# Mutating an antibody Fv against the ATP synthase epsilon chain

The target was the ATP synthase epsilon chain of Mycoplasmoides gallisepticum: MVKLKVLSPNGTLFDEKIEMVIVKGAEGYAGFMRNTQPSIFAINNSVGYITYPDKTKKSVVIENATLYCNKDLIKIFALDFVIADNLSYDEIMKRKKDLESKIKDTTDTKELIRLQHALDIELLKLKEAK

The starting Fv, with its heavy chain (HC) and light chain (LC) each numbered sequentially, was: VH: EVQLVQSGAEVKKPGSSVKVSCKASGYTFTDYDIHWVRQAPGQGLEWIGEIVTALGLANYNQKFKDRATLTVDKSTSTAYMELSSLRSEDTAVYYCARLLMGAGIMELFDIWGQGTLVTVSS VL: DIQMTQSPSSVSASVGDRVTITCKASQGIRTDVAWYQQKPGKSPKLLIYAAGNRMSGVPSRFSDSGSGTDFTLTISSLQPEDFATYFCQQGYRDPLTFGGGTKVEIK

Here is the predicted structure of the unmutated complex.
Amino acid sequence: MVKLKVLSPNGTLFDEKIEMVIVKGAEGYAGFMRNTQPSIFAINNSVGYITYPDKTKKSVVIENATLYCNKDLIKIFALDFVIADNLSYDEIMKRKKDLESKIKDTTDTKELIRLQHALDIELLKLKEAK
Amino acid sequence: EVQLVQSGAEVKKPGSSVKVSCKASGYTFTDYDIHWVRQAPGQGLEWIGEIVTALGLANYNQKFKDRATLTVDKSTSTAYMELSSLRSEDTAVYYCARLLMGAGIMELFDIWGQGTLVTVSS
Amino acid sequence: DIQMTQSPSSVSASVGDRVTITCKASQGIRTDVAWYQQKPGKSPKLLIYAAGNRMSGVPSRFSDSGSGTDFTLTISSLQPEDFATYFCQQGYRDPLTFGGGTKVEIK
Repeated sequence: MVKLKVLSPNGTLFDEKIEMVIVKGAEGYAGFMRNTQPSIFAINNSVGYITYPDKTKKSVVIENATLYCNKDLIKIFALDFVIADNLSYDEIMKRKKDLESKIKDTTDTKELIRLQHALDIELLKLKEAK
Repeated sequence: EVQLVQSGAEVKKPGSSVKVSCKASGYTFTDYDIHWVRQAPGQGLEWIGEIVTALGLANYNQKFKDRATLTVDKSTSTAYMELSSLRSEDTAVYYCARLLMGAGIMELFDIWGQGTLVTVSS
Repeated sequence: DIQMTQSPSSVSASVGDRVTITCKASQGIRTDVAWYQQKPGKSPKLLIYAAGNRMSGVPSRFSDSGSGTDFTLTISSLQPEDFATYFCQQGYRDPLTFGGGTKVEIK
């Protein structure tokens, strides 16, 4: 078992015991568990997976994160980290529609890139919501 | 020998800021997270926050989130805690502490600095 | 937040006495408790954690027990160097929290 702490600018998002977390970086997926060599790993916007001590497996949507692993403790610094069971289909659809409308109306290149990034996150969440 | 050596005592006026240093020696600084804990006179211990020394990324107790800033300088193996908008109730001994690695999944501290008394008075 | 309620706040004891200090957590935290000793003017010193993990150099007269919400630190035969304040700390979940302390004094 290993402790996973997921930290954000707004505080701790997750703080529980797990068997393994699988995350996706630029070069593909990597798994982190007890006694993983000290590592720093950049996590893209992606779906990760948590295996709990009872072997239950849950997917998680991760927004722009860095993983730090040292022996028995894994820390992920993320903008967002949401377990699929906690996703609200209705809230995702509402945000998705709002973002699509804003993208359609936006002429600023920087804002369009930001909005498209936000939409990509909602689409990841939508796939994981049931 | 593993130790954490902190900067000296400080006397501050309300509304000012204080920055406490914590220099590590005897081990690889970036292998261990540093936590900060304070102890008001005659009171218990209160956790302020933590910093991943390898990344320079910090996490705070919500009570201190808007006033505390944790940083590191890897080249000098030194951690810093800055507390702003000081009030009289911030009078305390401030400790840096090293996270015990290999203690399984709980968080606890094996090495403590000697403490830095910060006194806030008008 | 997880509150750690420590009792007693102080105890007067003689050398050779058995001293028991308790901490109660406001929710289940498994065995994720650490115990610290603090002498006047000194920083805390980690003694023992997670039920039976005694730090190197800590005498065998110090023991801990408990799981869930109720935890104890026991000093089986108090020695002169054991007069100090003792704190429990939960390491289970942020924010990390400490008990209020127990001052062990000479009778």

Every structure and binding outcome here was predicted by computation, and none was measured.

Trial 1. For HC E107D with LC D32W, the model expected binding to fall sharply. HC Glu107 had formed salt bridges with target Lys3 and Lys5, and LC Asp32 with target Lys17. The variant could not be placed reliably, so its contacts were unknown, but shortening one acid and replacing the other with a bulky ring plausibly disrupted that charge pairing. The starting Fv remained the working design.

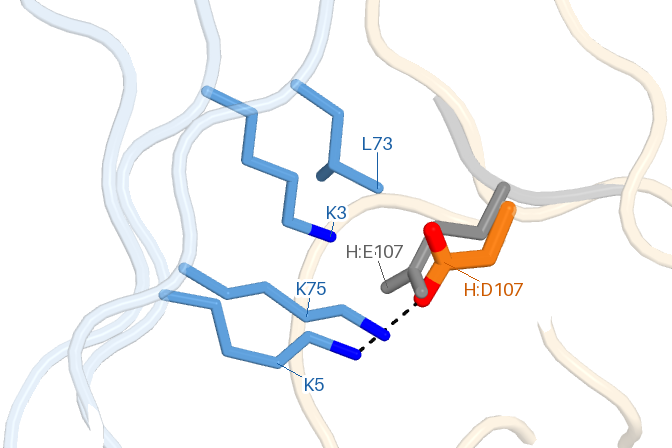
HC E107D beside target Lys3, Lys5, Leu73 and Lys75, with the old side chain gray, the new one orange and target residues blue. Each close-up shows one of several predicted models, with close polar atoms joined by dashes; the description keeps to bonds found in a majority of the models.

Trial 2. With LC Y92F/R93K/D94S in the binder, predicted affinity fell. LC Tyr92 had hydrogen-bonded through its backbone to target Lys3, LC Arg93 had bonded to the backbone of target Asp15, and LC Asp94 had paired with target Lys5. No dependable pose emerged to show which change mattered, and all three were dropped.

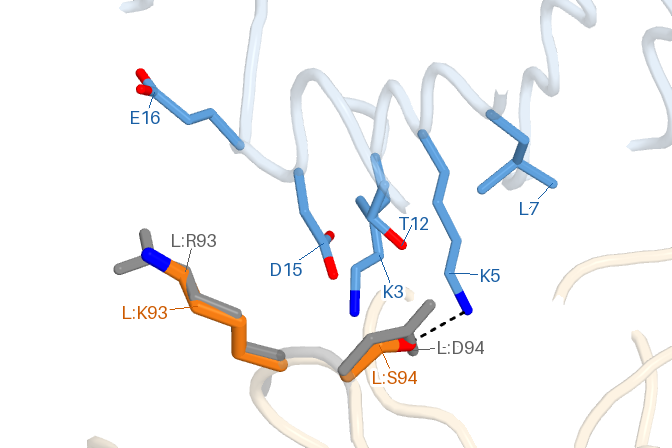
LC D94S and R93K near target Lys3, Lys5, Leu7, Thr12, Asp15 and Glu16.

Trial 3. In the HC I105A plus LC R30E/N53R variant, the modelled interaction was greatly strengthened. LC Arg30 had held a positive charge next to target Lys17, and glutamate turned that likely repulsion into a salt bridge. HC Ala105 kept isoleucine's contacts with target Val2, Lys3 and Lys17 using less bulk, while LC position 53 made no lasting contact before or after. The charge reversal offered the clearest explanation, though it was not tested alone. All three mutations entered the working design.

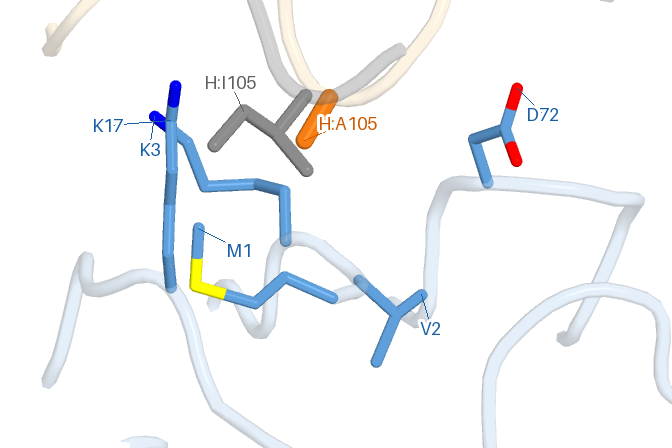
HC I105A among target Met1, Val2, Lys3, Lys17 and Asp72.

Trial 4. HC L57M/M101T with LC D94S had a neutral influence on predicted binding. HC Met57 lay against target Phe77 as leucine had, while HC Thr101 only grazed target Asn70, where methionine had packed. LC Ser94 replaced the salt bridge to target Lys5 with a hydrogen bond and removed a negative charge beside target Asp15, possibly an even trade. The working design stayed as it was.

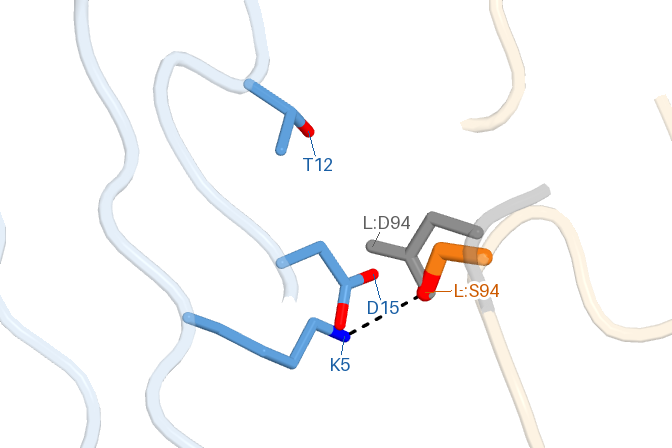
LC D94S with target Lys5, Thr12 and Asp15.

Trial 5. In silico, the affinity of the HC A105G plus LC R93K/D94S variant was on par with the working design. HC Gly105 gave up alanine's packing, but its backbone bonded to target Asp72, as did those of HC Gly102 and Ala103. LC Lys93 paired with target Glu16, and LC Ser94 again hydrogen-bonded to target Lys5. Nothing was kept. Tolerance of these two LC mutations cast suspicion on Y92F in trial 2, although the surrounding sequence differed.

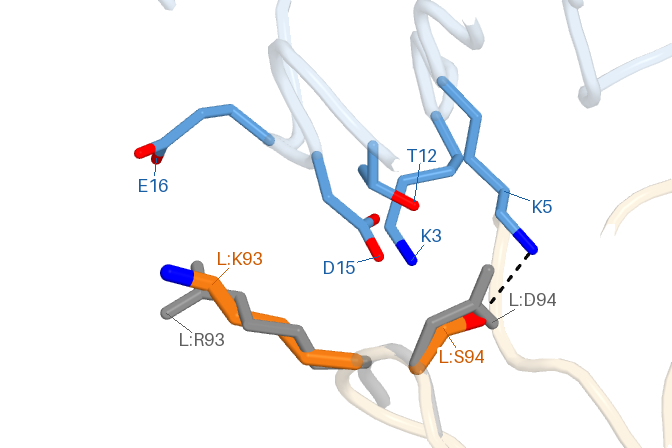
LC D94S and R93K beside target Lys3, Lys5, Thr12, Asp15 and Glu16.

Trial 6. For HC G104K with LC R93K, the model expected binding to rise slightly. HC Lys104 retained glycine's backbone hydrogen bond to target Asp72, and the backbones of HC Gly102, Ala103 and Ala105 joined in. LC Lys93 still rested against target Asp15 but lost arginine's hydrogen bond. The small gain may have come from a better seated HC loop, since neither new lysine formed a salt bridge. Both mutations were carried forward.

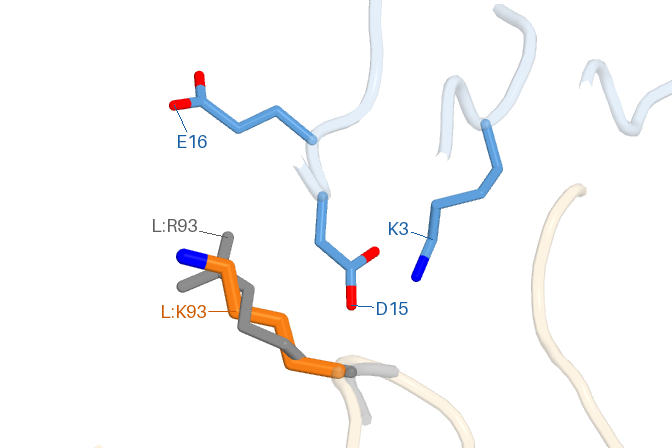
LC R93K near target Lys3, Asp15 and Glu16.

Trial 7. When HC L57M/M101V and LC D94S went into the binder, predicted affinity held. HC Met57 preserved the contact with target Phe77, and HC Val101 touched target Lys71 as well as Asn70. LC Ser94 again traded its salt bridge for a hydrogen bond. Elsewhere, HC Glu107 gained a salt bridge to target Lys75 while HC Gly102 let go of target Asp72. The mutations were not adopted.

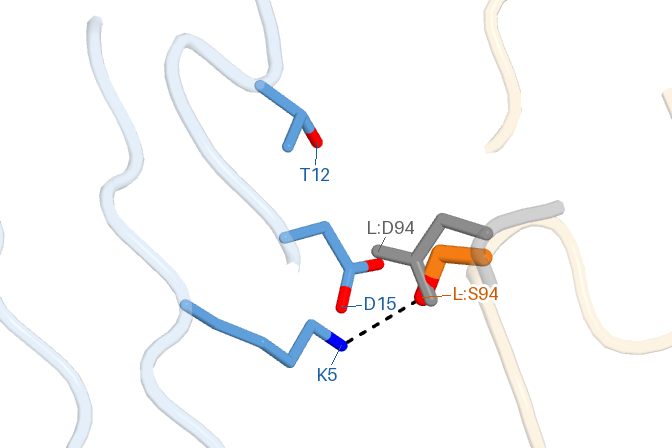
LC D94S alongside target Lys5, Thr12 and Asp15.

Trial 8. HC L55Y/M101P disfavored binding in the prediction. HC Leu55 had covered target Ile40, Thr66, Tyr68 and Phe77, whereas tyrosine reached only Ile40 and Tyr68. HC Pro101 made only glancing contact with target Asn70 and Lys71, and HC Ala103 lost its bond to target Asp72. A poorer fit for the ring or a loop constrained by proline could have been responsible. Both mutations were discarded.

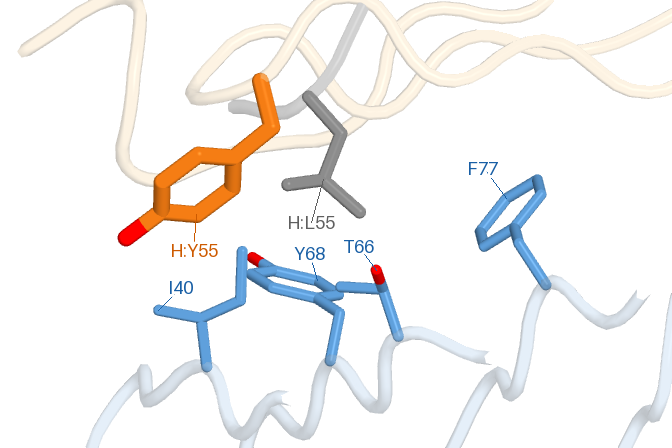
HC L55Y with target Ile40, Thr66, Tyr68 and Phe77.

Trial 9. The computed affinity of the HC N59K plus LC D32Y variant declined steeply relative to the working design. HC Asn59 had sat against target Leu7, and LC Asp32 had paired with target Lys17. The new pose was too uncertain to interpret, but adding a positive charge and removing a negative one probably suited this lysine-rich surface poorly. As in trial 1, an aromatic residue at LC 32 accompanied a large loss, and neither mutation was kept.

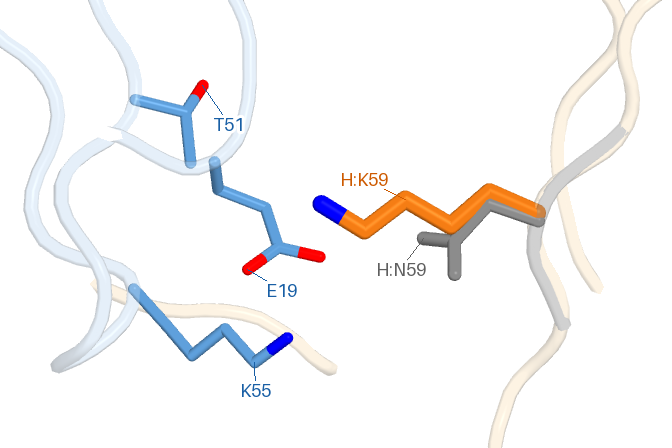
HC N59K with target Glu19, Thr51 and Lys55, the previous binder superimposed on the variant's pose.

Trial 10. For HC D33E/E50F with LC K93R, the model expected binding to hold. HC Glu33 kept aspartate's salt bridge to target Lys75 and also packed against that residue. HC Phe50 gave up salt bridges to target Lys5 and Lys75 but lay against Leu7, Lys75 and Phe77, so nonpolar contact may have offset the lost charge pairing. LC Arg93 regained its bond to the target Asp15 backbone, while approaching the like charge of target Lys3. The working design was unchanged.

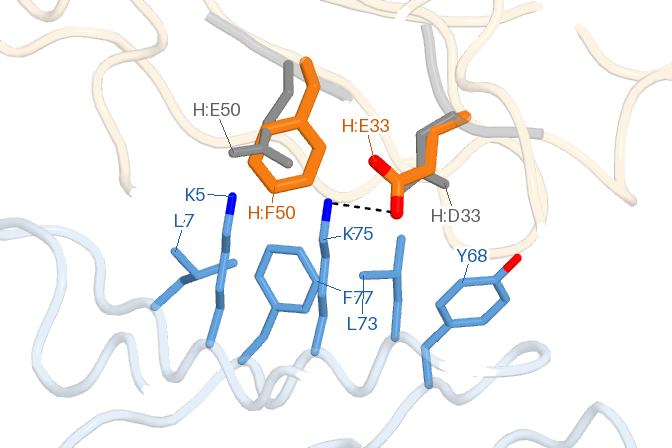
HC E50F and D33E among target Lys5, Leu7, Tyr68, Leu73, Lys75 and Phe77.

Trial 11. With HC D33E/L55Y and LC K93R in the binder, predicted affinity stayed level. HC Tyr55 again missed target Thr66 and Phe77, while HC Glu33 added packing against target Lys75 and LC Arg93 bonded to the target Asp15 backbone. This made proline the likelier problem in trial 8, unless the accompanying mutations here masked a cost of tyrosine. None was retained.

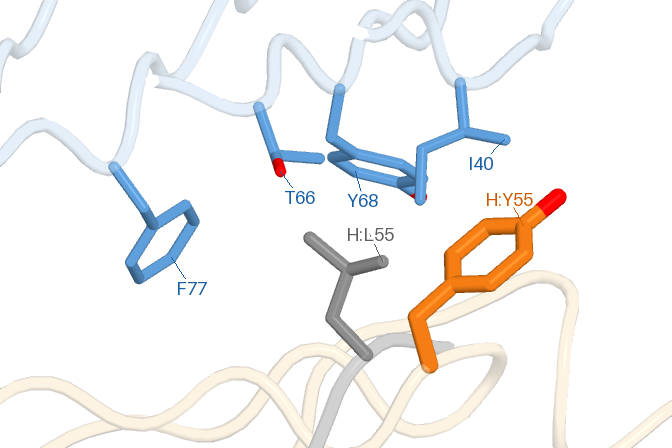
HC L55Y beside target Ile40, Thr66, Tyr68 and Phe77.

Trial 12. In the HC D33E/K104G/A105G variant, the modelled interaction was preserved. HC Gly104 still bonded to target Asp72, a backbone contact that needed no side chain. HC Gly105 scarcely reached the target, however, and HC Gly102 and Ala103 lost their bonds to Asp72. Closer engagement of target Lys75 by HC Glu33 and Glu107 may have compensated. The variant was set aside.

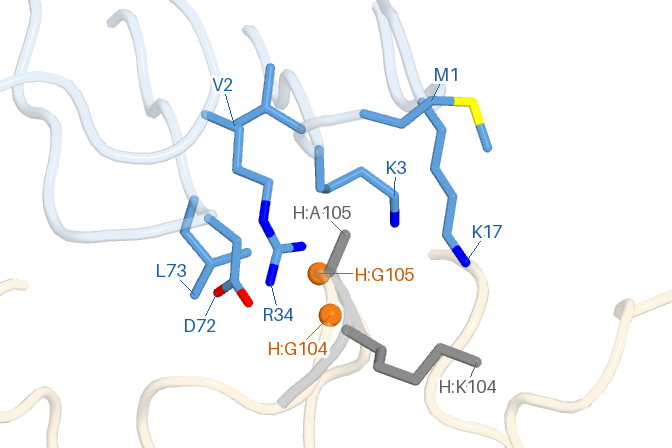
HC A105G and K104G near target Met1, Val2, Lys3, Lys17, Arg34, Asp72 and Leu73.

Trial 13. HC V52F/N59W strongly disfavored predicted binding. HC Phe52 touched target Tyr68 and Phe77 as valine had, and HC Trp59 extended beyond target Leu7 to Lys5 and Lys75. Around them, HC Glu50 lost its salt bridge to target Lys75, HC Asp31 its backbone bond to target Asn70, and HC Ala54 its contact with target Tyr68. HC Lys104 also came near the positive charge of target Arg34. The larger rings may have pushed the interface out of register, and both were rejected.

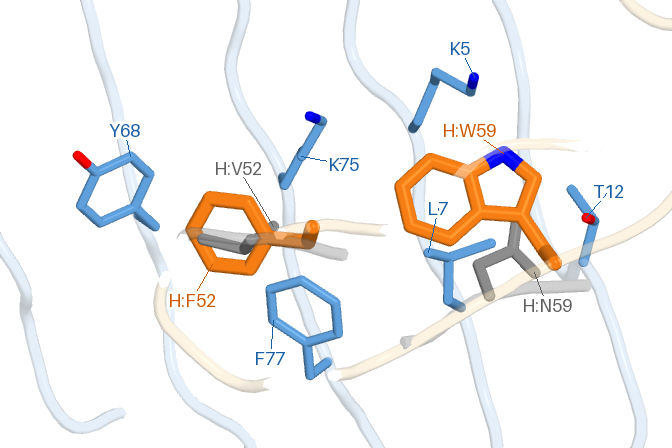
HC N59W and V52F with target Lys5, Leu7, Thr12, Tyr68, Lys75 and Phe77.

Trial 14. In silico, the HC A105E plus LC K93D variant's affinity dropped far below that of the working design. HC Glu105 lay against target Met1, Val2 and Lys17 without forming a salt bridge, and HC residues 103 to 105 lost their backbone bonds to target Asp72. LC Asp93 put a negative charge beside target Asp15. Either new acid may have been repelled by the target's own acidic residues, and neither was kept.

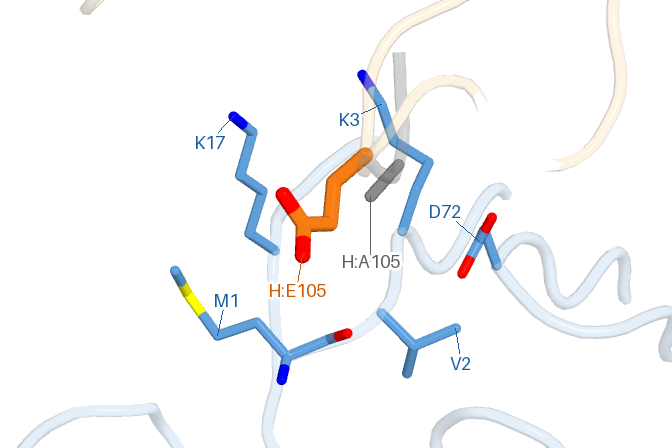
HC A105E among target Met1, Val2, Lys3, Lys17 and Asp72.

Trial 15. For HC D33E/L57M/L108V, the model expected a slight rise in binding. The longer HC Glu33 added packing to its salt bridge with target Lys75, and HC Glu107 also paired with that lysine. HC Met57 stayed on target Phe77, and HC position 108 had no consistent contact with either side chain. These features had also appeared in neutral trials, so the contacts did not fully explain the gain. All three mutations joined the working design.

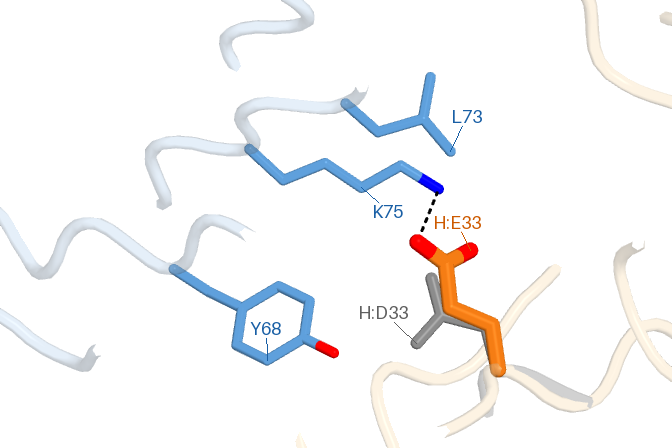
HC D33E beside target Tyr68, Leu73 and Lys75.

Trial 16. When LC R53N/D94S went into the binder, predicted affinity held steady. LC Ser94 swapped the salt bridge to target Lys5 for a hydrogen bond and lost the bond to target Thr12, but removed the like charge near target Asp15. LC position 53 still made no lasting contact, suggesting that it had contributed little in trial 3. Neither mutation was adopted.

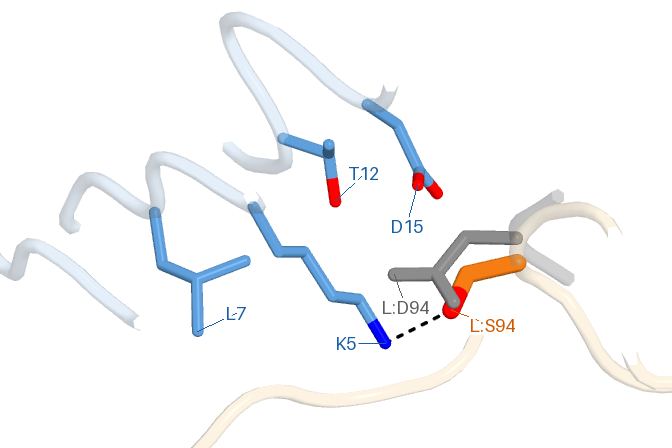
LC D94S near target Lys5, Leu7, Thr12 and Asp15.

The best design came from trial 15 and was predicted to bind far better than the starting Fv. It carried HC D33E/L57M/G104K/I105A/L108V and LC R30E/N53R/R93K: VH: EVQLVQSGAEVKKPGSSVKVSCKASGYTFTDYEIHWVRQAPGQGLEWIGEIVTALGMANYNQKFKDRATLTVDKSTSTAYMELSSLRSEDTAVYYCARLLMGAKAMEVFDIWGQGTLVTVSS VL: DIQMTQSPSSVSASVGDRVTITCKASQGIETDVAWYQQKPGKSPKLLIYAAGRRMSGVPSRFSDSGSGTDFTLTISSLQPEDFATYFCQQGYKDPLTFGGGTKVEIK

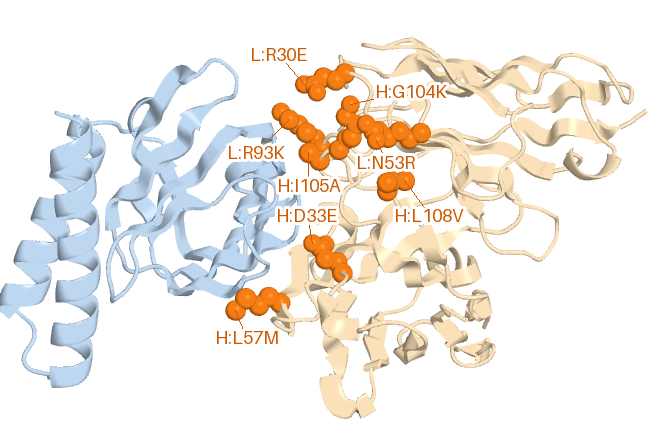
The whole final complex, with the target pale blue, the binder pale orange and side chains that differ from the start as orange spheres.

The predictions favored a binder that met the target's lysines with well-placed acids: LC Glu30 and Asp32 at target Lys17, HC Glu33 at target Lys75, and HC Glu50 and Glu107 at target Lys5 and Lys75. Some of this pairing appeared negotiable, since phenylalanine at HC 50 occurred in a neutral variant and serine in place of LC Asp94 in several.

They also favored modest nonpolar side chains at HC 52, 54, 55 and 57 over the patch formed by target Ile40, Tyr68 and Phe77, with leucine or methionine serving at HC 57. In the best design, the backbone of HC 102 to 105 gripped target Asp72, with a small residue at HC 105. Lysine or arginine suited LC 93, beside target Asp15.

The predictions disfavored variants with aromatics at LC 32, a shortened acid at HC 107, lysine at HC 59, large rings at HC 52 and 59, or acids at HC 105 and LC 93. Proline at HC 101 and phenylalanine at LC 92 were also suspect. Because every mutation was tried alongside others, these cautions apply most firmly to the combinations tested.